# Mutating a minibinder against a Flavobacteriales DUF255 protein

A surface that mixes oily side chains with charged ones poses a chemical problem: a binder must cover the nonpolar patches without stripping polar groups of water and leaving them unpartnered. The site on this target, a DUF255 domain-containing protein from Flavobacteriales, offered such a mixture across its helices and loops.

Target sequence: MRACVAWIVLLWALFGAQPATAQHDVDLEQWRAWYREAAASQTGSVMVGHMASDCGTCEGHPLSHGFLAVSNLMVADELWNPLEKIEIFNAWQPVLESAVAALPEHPDLALLRLGVQTHVPSILNYSNNTRADRLLVERALAQGHWSTDRIHAAFVRDFLMYLKSL

The starting binder had 79 residues, arranged as two helices and a C-terminal loop.

Starting sequence: LRERIEERERRREERERKFKRWLEREIEEFIEELEEIFRRNPPEEAERLFEREVLEFLIFVYISIALMPWEFDYLAFLQ

Predicted complex (target, then binder):
């Protein structure tokens, strides 16, 4: 009982509000980089390995859960067995949706869901949020959400242009 | 880069070959299951089981094929 209370108090004292924004910005840029590489090289399993090693204490944070979910969903690209693909979808699609629900206006999560919903097979019936997520991402880009992460801003810009060409 | 595009094409072709071989084995196993149904059951029950099993297998094949175009290939916009 006292160990659990001490642990809670210690965490609250050390990381309550003070460095959260700066620490998340650093970790977030790394997570974005891994996502870009997985997307470019179809290496979702590599991103899963990185997220697992980096995010061992990311429990309860919707942003890290979103990136972990997408990395696992991208593993399906590497598979040939449709039964394994659908097992991955059933396991990780709810995790992605839960992360978005926890931070419904976060542009990085909207981008992740938009990427999934525009690339999964239509038989999965997972495309209901593409219009809303696209608008949110477009507004965030215009408002400078990614201004301190120029490589990712360029990636988002290129991705949005690609979607318009469809 | 052209080298990256060729590697993706090779990986996609390999996945397609593995899927085709897997599906062929599933079909062979299904045919054997149908034969066993008629060996092990009275004619009336065998016909009922046959109709159910064929429908379920056709749905399984359709879903399996429909899941094959699952690719998170974002490089398509970097052409």
């Amino acid at each position: 009982m006292r160990a659990c209370v001490a642990w809670i108090v210690l965490l609250w004292a050390l990381f309550g509000a003070q460095p959260a924004t700066a620490q998340h910005d650093v970790d977030l840029e790394q997570w974005r980089a891994w996502y870009r590489e997985a997307a470019a090289s179809q290496t979702g399993s590599v991103m899963v390995g990185h997220m697992a090693s980096d995010c061992g204490t990311c429990e309860g944070h919707p942003l890290s859960h979103g990136f972990l979910a997408v990395s696992n969903l991208m593993v399906a690209d590497e598979l040939w067995n449709p039964l394994e693909k659908i097992e991955i979808f059933n396991a990780w699609q709810p995790v992605l949706e839960s992360a978005v629900a926890a931070l419904p206006e976060h542009p990085d999560l909207a981008l992740l869901r938009l990427g999934v919903q525009t690339h999964v097979p239509s038989i999965l019936n997972y495309s209901n949020n593409t219009r809303a997520d696209r608008l949110l991402v477009e507004r965030a880009l215009a408002q400078g959400h990614w201004s301190t992460d120029r490589i990712h801003a360029a990636f988002v810009r290129d991705f949005l242009m690609y979607l318009k060409s469809l | 880069l052209r080298e990256r595009i060729e590697e993706r094409e090779r990986r996609r072709e390999e996945r397609e070959r593995k899927f085709k071989r897997w599906l062929e084995r599933e079909i062979e196993e299904f045919i054997e299951e149908l034969e066993e149904i008629f060996r092990r059951n009275p004619p009336e029950e065998a016909e009922r089981l046959f109709e159910r099993e064929v429908l379920e297998f056709l749905i399984f094949v359709y879903i399996s094929i429909a899941l094959m175009p699952w690719e998170f290939d974002y490089l398509a916009f970097l052409q």

All structures and binding effects here were computed, not measured, and could be mistaken. Each variant was compared with its parent, the best design up to then. Residues belong to the binder unless assigned to the target.

## Arginine in place of Glu14, lysine of Arg15, leucine of Lys18, glutamate of Ala66

In the first helix, Glu14 had no lasting contact, Arg15 hydrogen-bonded to the target's Asp77 backbone and lay along its Glu78, Leu79 and Trp80, and Lys18 also met Trp80. Ala66, in the second helix, touched target Ile123.

These mutations seemed inconsequential for predicted binding, and the parent stayed. Lys15 kept the hydrogen bond and Trp80, while Leu18 and Glu66 retained their predecessors' partners, perhaps explaining the tie.

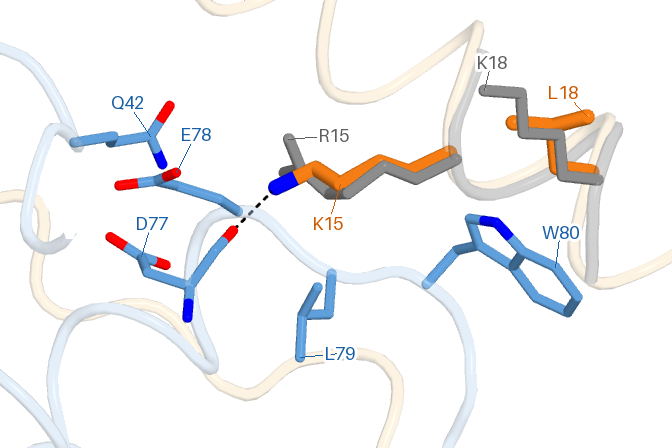
Lysine in place of Arg15 and leucine of Lys18 near target Asp77 and Trp80, with old side chains gray, new ones orange and target residues blue. In every panel, a dashed line is a polar contact in that particular model; only those that persist from model to model count as bonds in the text.

## Isoleucine in place of Trp70, glutamate of Tyr74

Both positions lay in the loop. Trp70 nestled among the target's Ala76, Lys85, Phe89, Val120, Pro121 and Leu124; Tyr74 rested against its Ala39 and His119.

The modelled grip loosened greatly. Ile70 reached only Pro121, Glu74 merely grazed the target, and the second helix lost some contact with target Ile123. Probably neither replacement could cover the surface an aromatic ring had.

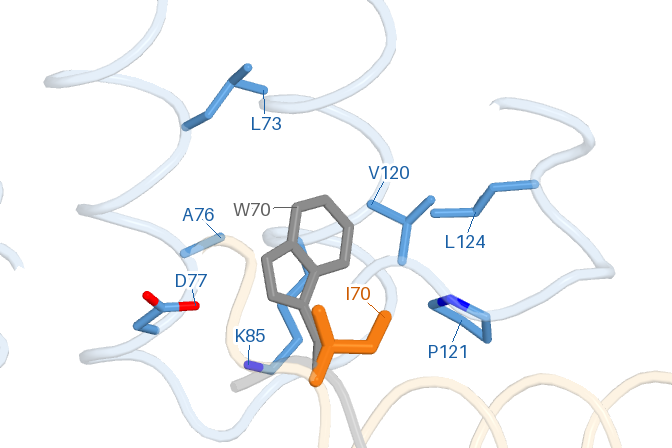
Isoleucine in place of Trp70, among target Lys85, Val120, Pro121 and Leu124.

## Isoleucine in place of Phe19, leucine of Ala66, asparagine of Phe72, valine of Tyr74

Phe19 touched target Pro82, Ala66 target Ile123, and Tyr74 target Ala39 and His119. Phe72, in the loop, sat among the target's Leu73, Met74, Asp77, Val116, His119 and Val120.

Bearing these mutations, the binder was predicted to bind far less strongly. No reliable bound structure emerged. Removing three rings together plausibly cost too much nonpolar packing.

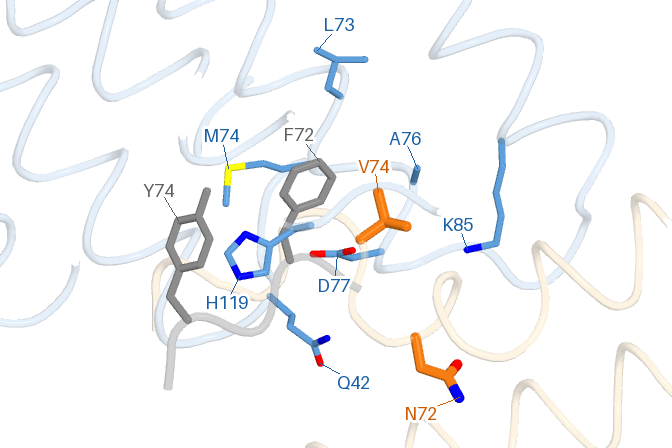
Asparagine in place of Phe72 and valine of Tyr74, laid onto the parent's pose near target Leu73, Met74 and His119.

## Phenylalanine in place of Arg15, tyrosine of Ser64, asparagine of Tyr74, valine of Ala76

Arg15 bonded to the target's Asp77 backbone, and Ser64, in the second helix, abutted its Pro82. In the loop, Tyr74 met target Ala39 and His119, and Ala76 target Tyr162.

This combination was likely a large setback, and its placement was uncertain. Phenylalanine's side chain cannot donate a hydrogen bond, and tyrosine may have crowded Pro82, but no cause was isolated.

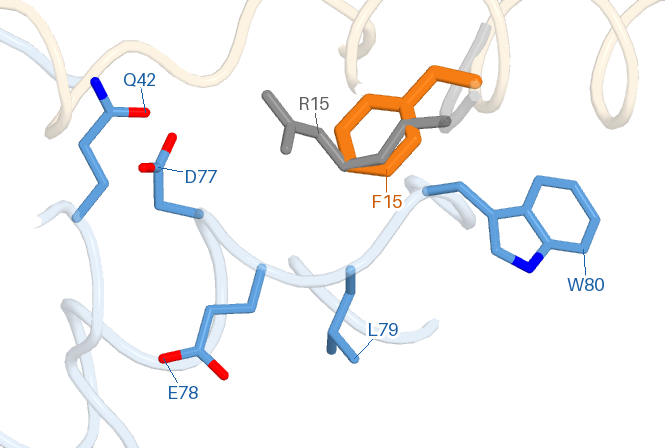
Phenylalanine in place of Arg15, near target Asp77 and Trp80.

## Lysine in place of Arg15, valine of Ala66

Arg15 spanned target Asp77 through Trp80, and Ala66 offered a methyl group to target Ile123.

In the parent, this pair appeared favorable to predicted binding, and the variant became the new parent. Lys15 kept the hydrogen bond and Val66 kept Ile123, although Tyr62 lost it. Leu67 gained target Ile86 and Pro121, and Met68 formed a backbone hydrogen bond to target Lys85. Valine's bulk may have reseated the helix, though lysine could have contributed.

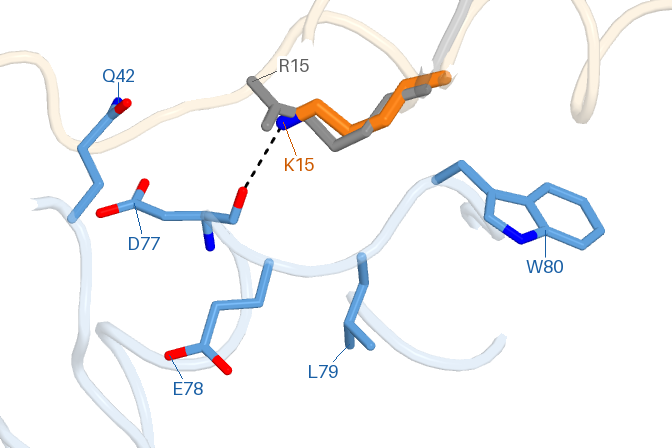
Lysine in place of Arg15, beside target Asp77 and Trp80.

## Tryptophan in place of Lys18 and Phe19, glutamine of Glu71

Lys18 lay on target Trp80 and Phe19 on target Pro82, while Glu71, in the loop, hydrogen-bonded to target Gln42.

The computed grip loosened sharply, leaving no dependable pose. Adjacent tryptophans may have been too bulky, although the lost charges could also have mattered.

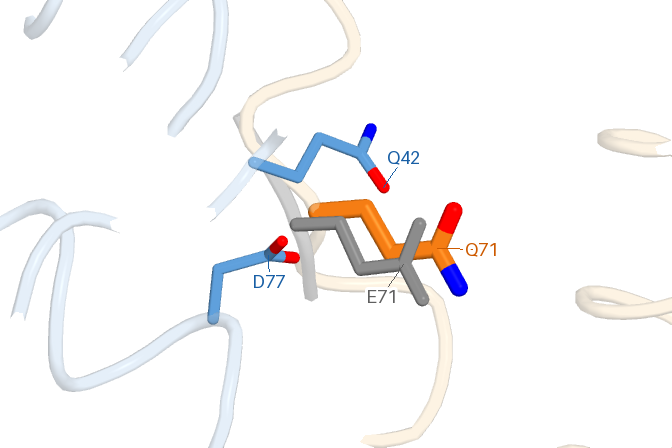
Glutamine in place of Glu71, near target Gln42 and Asp77.

## Arginine in place of Lys15, methionine of Leu67, tyrosine of Phe72, leucine of Phe77

Lys15 met target Asp77 and Trp80. Leu67 covered the patch around target Pro82 and Ile123, Phe72 filled its pocket, and the loop's Phe77 touched target Phe155, Asp158, Phe159 and Tyr162.

So altered, the binder was expected to bind less strongly. Arg15 regained its earlier contacts, but Met67 lost Ile123, Tyr72 lost target Leu73 and Val120, and Leu77 held only Tyr162. These losses apparently outweighed gains that included a salt bridge from Arg4 to target Glu37.

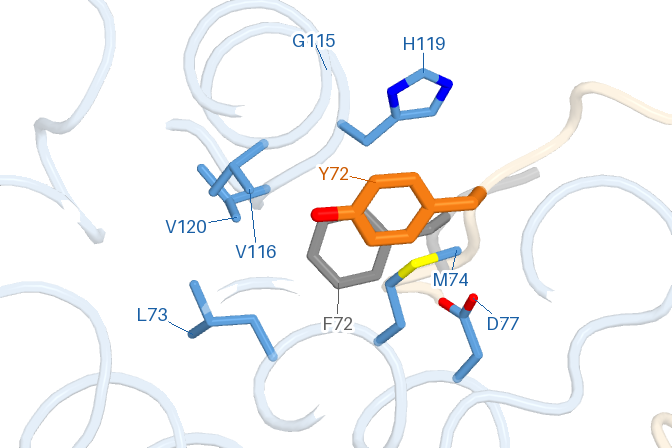
Tyrosine in place of Phe72, near target Met74, Gly115, Val116 and His119.

## Alanine in place of Arg8, tyrosine of Phe60

Arg8, in the first helix, leaned on target Gln42; Phe60, in the second, on target Leu83.

The pair was likely a major setback. Ala8 made no lasting contact and Tyr60 only brushed Leu83. The recent gains at Leu67 and Met68 also vanished, suggesting that the effect spread along the helix.

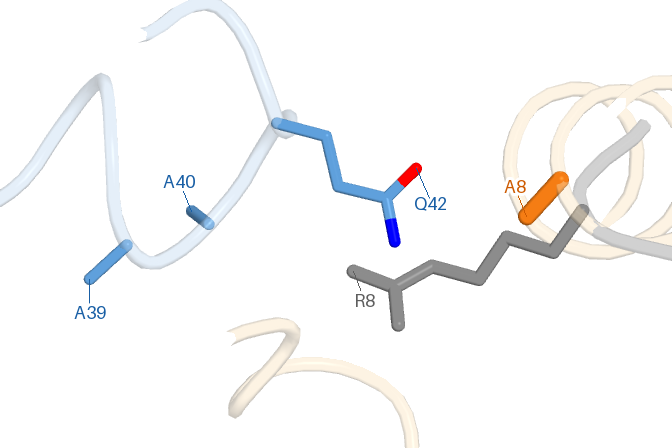
Alanine in place of Arg8, near target Ala40 and Gln42.

## Alanine in place of Arg11 and Leu78

Arg11, in the first helix, skimmed target Ser41 and Gln42. Leu78, near the loop's end, touched target Ala40.

Shortening both seemed unfavorable to predicted binding. Neither alanine held the target, and Phe60 lost target Leu83. Even these peripheral contacts may have steadied the complex.

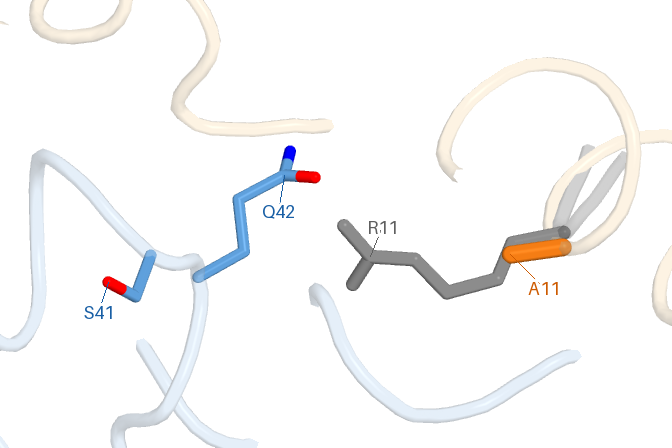
Alanine in place of Arg11, near target Ser41 and Gln42.

## Lysine in place of Leu67, aspartate of Phe72, glutamate of Asp73, tryptophan of Phe77

Leu67 and Phe72 occupied largely nonpolar sites, Asp73 grazed target His119, and Phe77 lay by target Phe159 and Tyr162.

The predicted grip slackened drastically, and no trustworthy pose remained. Burying charges at 67 and 72 would probably be costly, especially an aspartate beside the target's Asp77.

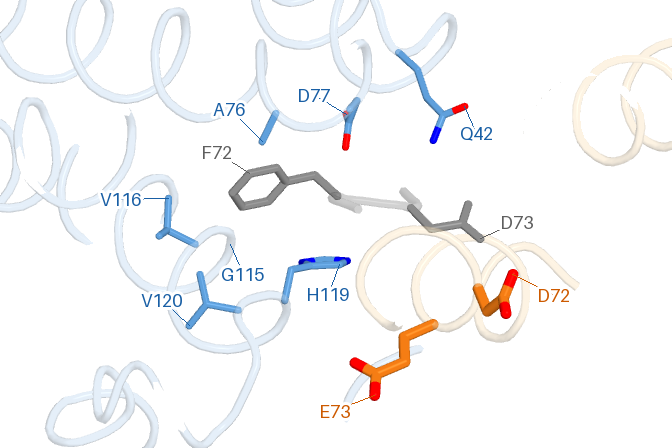
Aspartate in place of Phe72 and glutamate of Asp73, laid onto the parent's pose near target Asp77, Val116 and His119.

## Leucine in place of Arg4, arginine of Glu6, glutamate of Arg40, leucine of Phe77

The three first-helix residues had no steady partners. Phe77 touched target Phe155, Asp158, Phe159 and Tyr162.

With these mutations, the binder was predicted to bind more strongly, and it became the parent. Leu4 brushed target Ala40, Leu77 kept all of those partners except Phe155, and Asp73 gained a backbone hydrogen bond to target His119. Glu71, however, approached the like-charged target Asp77. The loop may have settled better, but Leu77 had also appeared in a weaker variant and could not be credited alone.

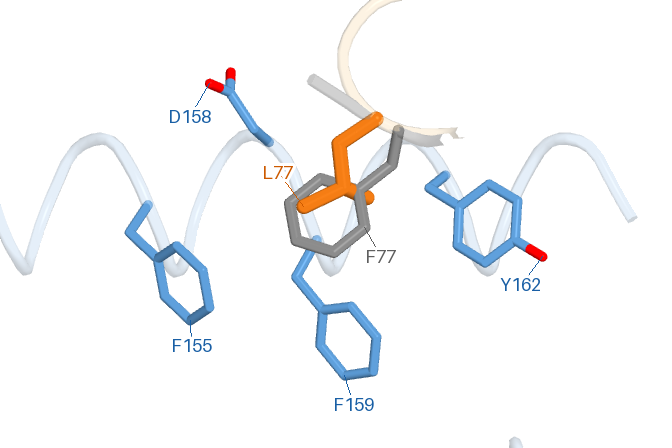
Leucine in place of Phe77, beside target Asp158, Phe159 and Tyr162.

## Arginine in place of Glu13, isoleucine of Leu58

Neither Glu13, in the first helix, nor Leu58, in the second, engaged the target.

The exchange was likely a wash, and the parent stood. Both replacements also stayed clear of the interface, which probably explains the tolerance.

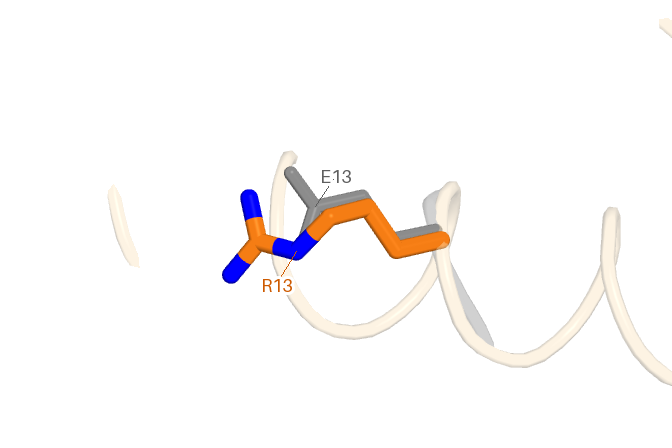
Arginine in place of Glu13, with no target residue near enough to draw.

## Tyrosine in place of Leu4, lysine of Arg11, valine of Ser64, lysine of Tyr74

Leu4 brushed target Ala40, Arg11 bonded to the target's Ser41 backbone, and Ser64 abutted its Pro82. Tyr74 now hydrogen-bonded to target Tyr35 while touching target Ala39, His119, Phe155 and Phe159.

This set appeared strongly unfavorable to modelled binding. The binder shifted: Tyr4 reached Ser41 and Val64 kept Pro82, but Lys11 lost its bond and Lys74 touched only target Tyr162. Lysine probably could not replace tyrosine's combination of ring and hydroxyl.

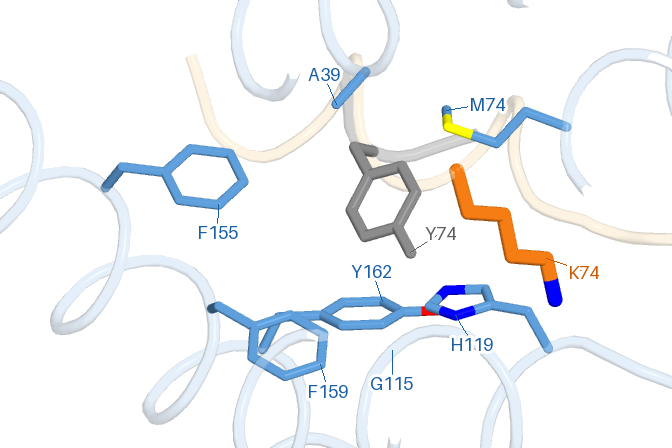
Lysine in place of Tyr74, near target His119, Phe159 and Tyr162.

## Tyrosine in place of Ile65, alanine of Pro69, lysine of Ala76

Toward the second helix's end, Ile65 had no partner and Pro69 skimmed target Lys85. Ala76 rested on target Tyr162.

The computed grip tightened, making this variant the parent. Of the new residues, only Lys76 even grazed the target. Elsewhere, Leu4 reached target Ser41, Arg8 bonded to target Gln42, and Val66 gained target Pro121. The benefit was probably indirect, perhaps through freeing the backbone from proline's constraint.

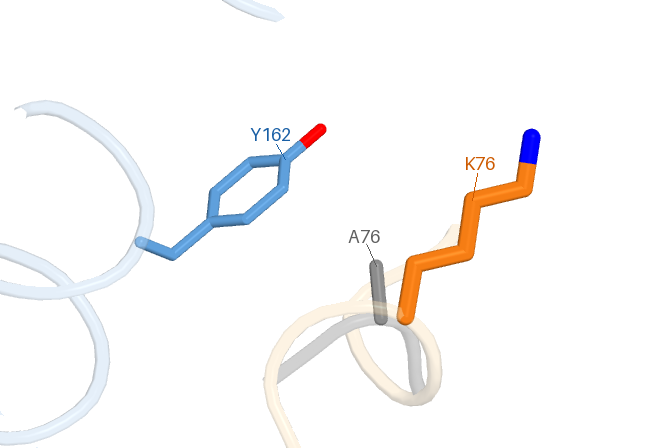
Lysine in place of Ala76, near target Tyr162.

## Alanine in place of Val66, glutamine of Phe72, tyrosine of Leu77

Val66 touched target Pro121 and Ile123, Phe72 target Leu73, Met74, Asp77, Val116 and His119, and Leu77 target Phe159 and Tyr162.

Carrying these mutations, the binder was expected to bind much less strongly. Gln72 bonded to target Tyr35 and Tyr77 to target His119, but Gln72 lost Leu73, Met74 and Val116, and Ala66 lost Pro121. Backbone bonds from Leu67 and Met68 to target Lys85 also disappeared. The new hydrogen bonds apparently could not repay those losses.

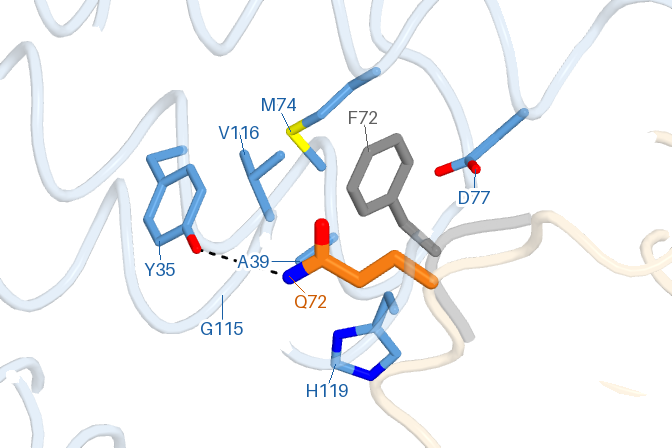
Glutamine in place of Phe72, near target Tyr35, Asp77 and His119.

## Arginine in place of Glu13 and Glu16, glutamate of Ile59

None of these helical residues had a lasting target contact.

The trio was likely a wash and was not retained. The replacements remained unengaged, presumably limiting their effect, although Leu4 lost target Ser41 and Lys15 neared the similarly charged target Lys85.

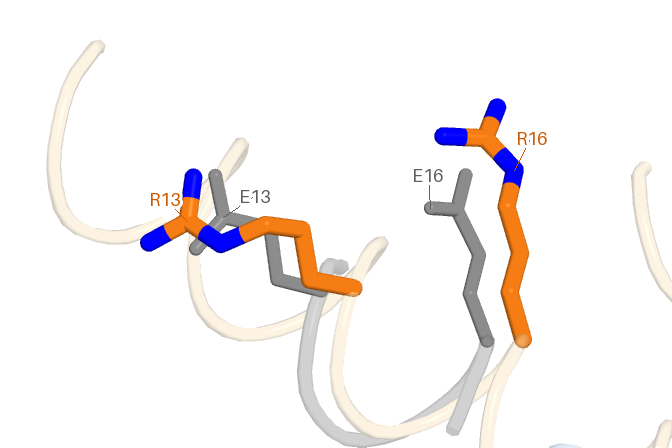
Arginine in place of Glu13 and Glu16, with no target residue within drawing range.

## Arginine in place of Lys18, isoleucine of Phe72, arginine of Lys76

Lys18 lay on target Trp80, Phe72 occupied its pocket, and Lys76 grazed target Tyr162.

Together, the mutations seemed highly unfavorable to predicted binding. Yet Arg18 kept Trp80, Arg76 rested on Tyr162, and Ile72 retained most pocket neighbors. Position 72 and Arg8 both lost bonds to target Gln42. The contacts poorly explained so large a drop; branched isoleucine may have fitted worse than a flat ring.

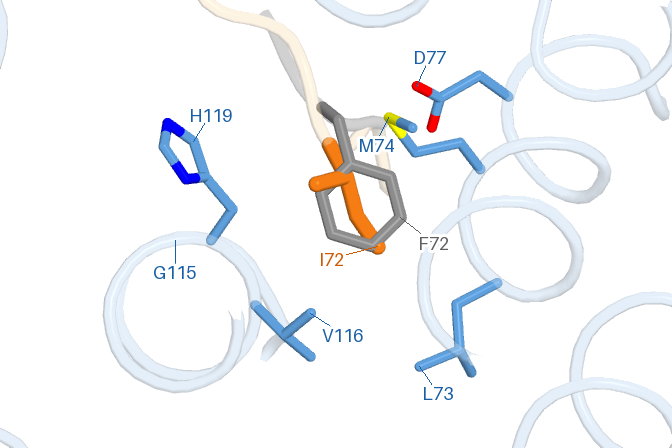
Isoleucine in place of Phe72, among target Leu73, Met74, Val116 and His119.

## Arginine in place of Glu7, leucine of Met68

Glu7, in the first helix, had no partner. Met68, in the second, made a backbone hydrogen bond with target Lys85.

The modelled grip neither tightened nor loosened appreciably, so the parent remained. Arg7 stayed unengaged, while Leu68 kept the bond and gained target Trp80. That gain may have offset the loss of bonds from Arg8 and Arg11 to the target's backbone.

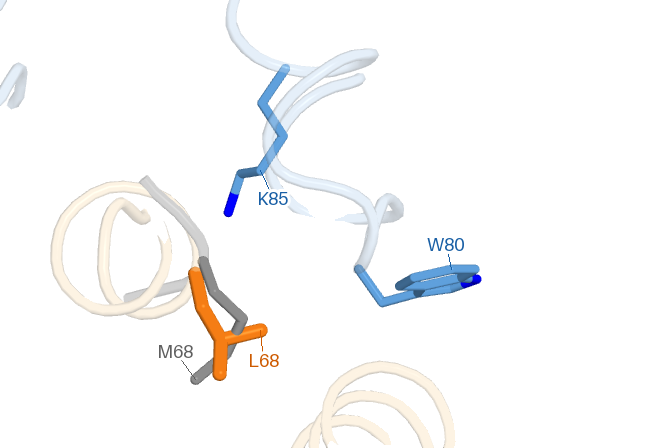
Leucine in place of Met68, near target Trp80 and Lys85.

## What the predictions favored

The best design carried Leu4, Arg6, Lys15, Glu40, Tyr65, Val66, Ala69, Lys76 and Leu77. It was predicted to bind far better than the starting design, with a confidently modelled interface.

Final sequence: LRELIRERERRREEKERKFKRWLEREIEEFIEELEEIFRENPPEEAERLFEREVLEFLIFVYISYVLMAWEFDYLKLLQ

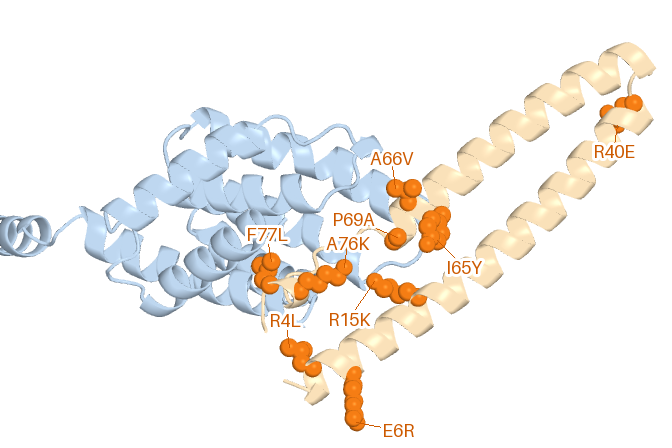
The final complex, with the target pale blue, the binder pale orange and side chains differing from the start as orange spheres.

The predictions favored an aromatic loop: Trp70 among target Phe89, Val120 and Pro121, Phe72 against target Leu73, Met74 and Val116, and Tyr74 bonded to target Tyr35. Nonpolar Val66 and Leu67 suited the patch around target Ile123, and Leu77 sufficed beside target Phe159 and Tyr162. Along the first helix, the favored design had Arg8 and Arg11 bonding to target Ala40 through Gln42, Lys15 reaching the target's Asp77 backbone, and Phe19 and Trp22 covering its Pro82.

Because mutations came in groups, individual assignments remained inferences. Several positions away from the target tolerated charge changes, but every variant that replaced Trp70, Phe72 or Tyr74 fared worse. The predictions argued for keeping those rings and against putting charged or polar side chains into the nonpolar sites at 67 and 72.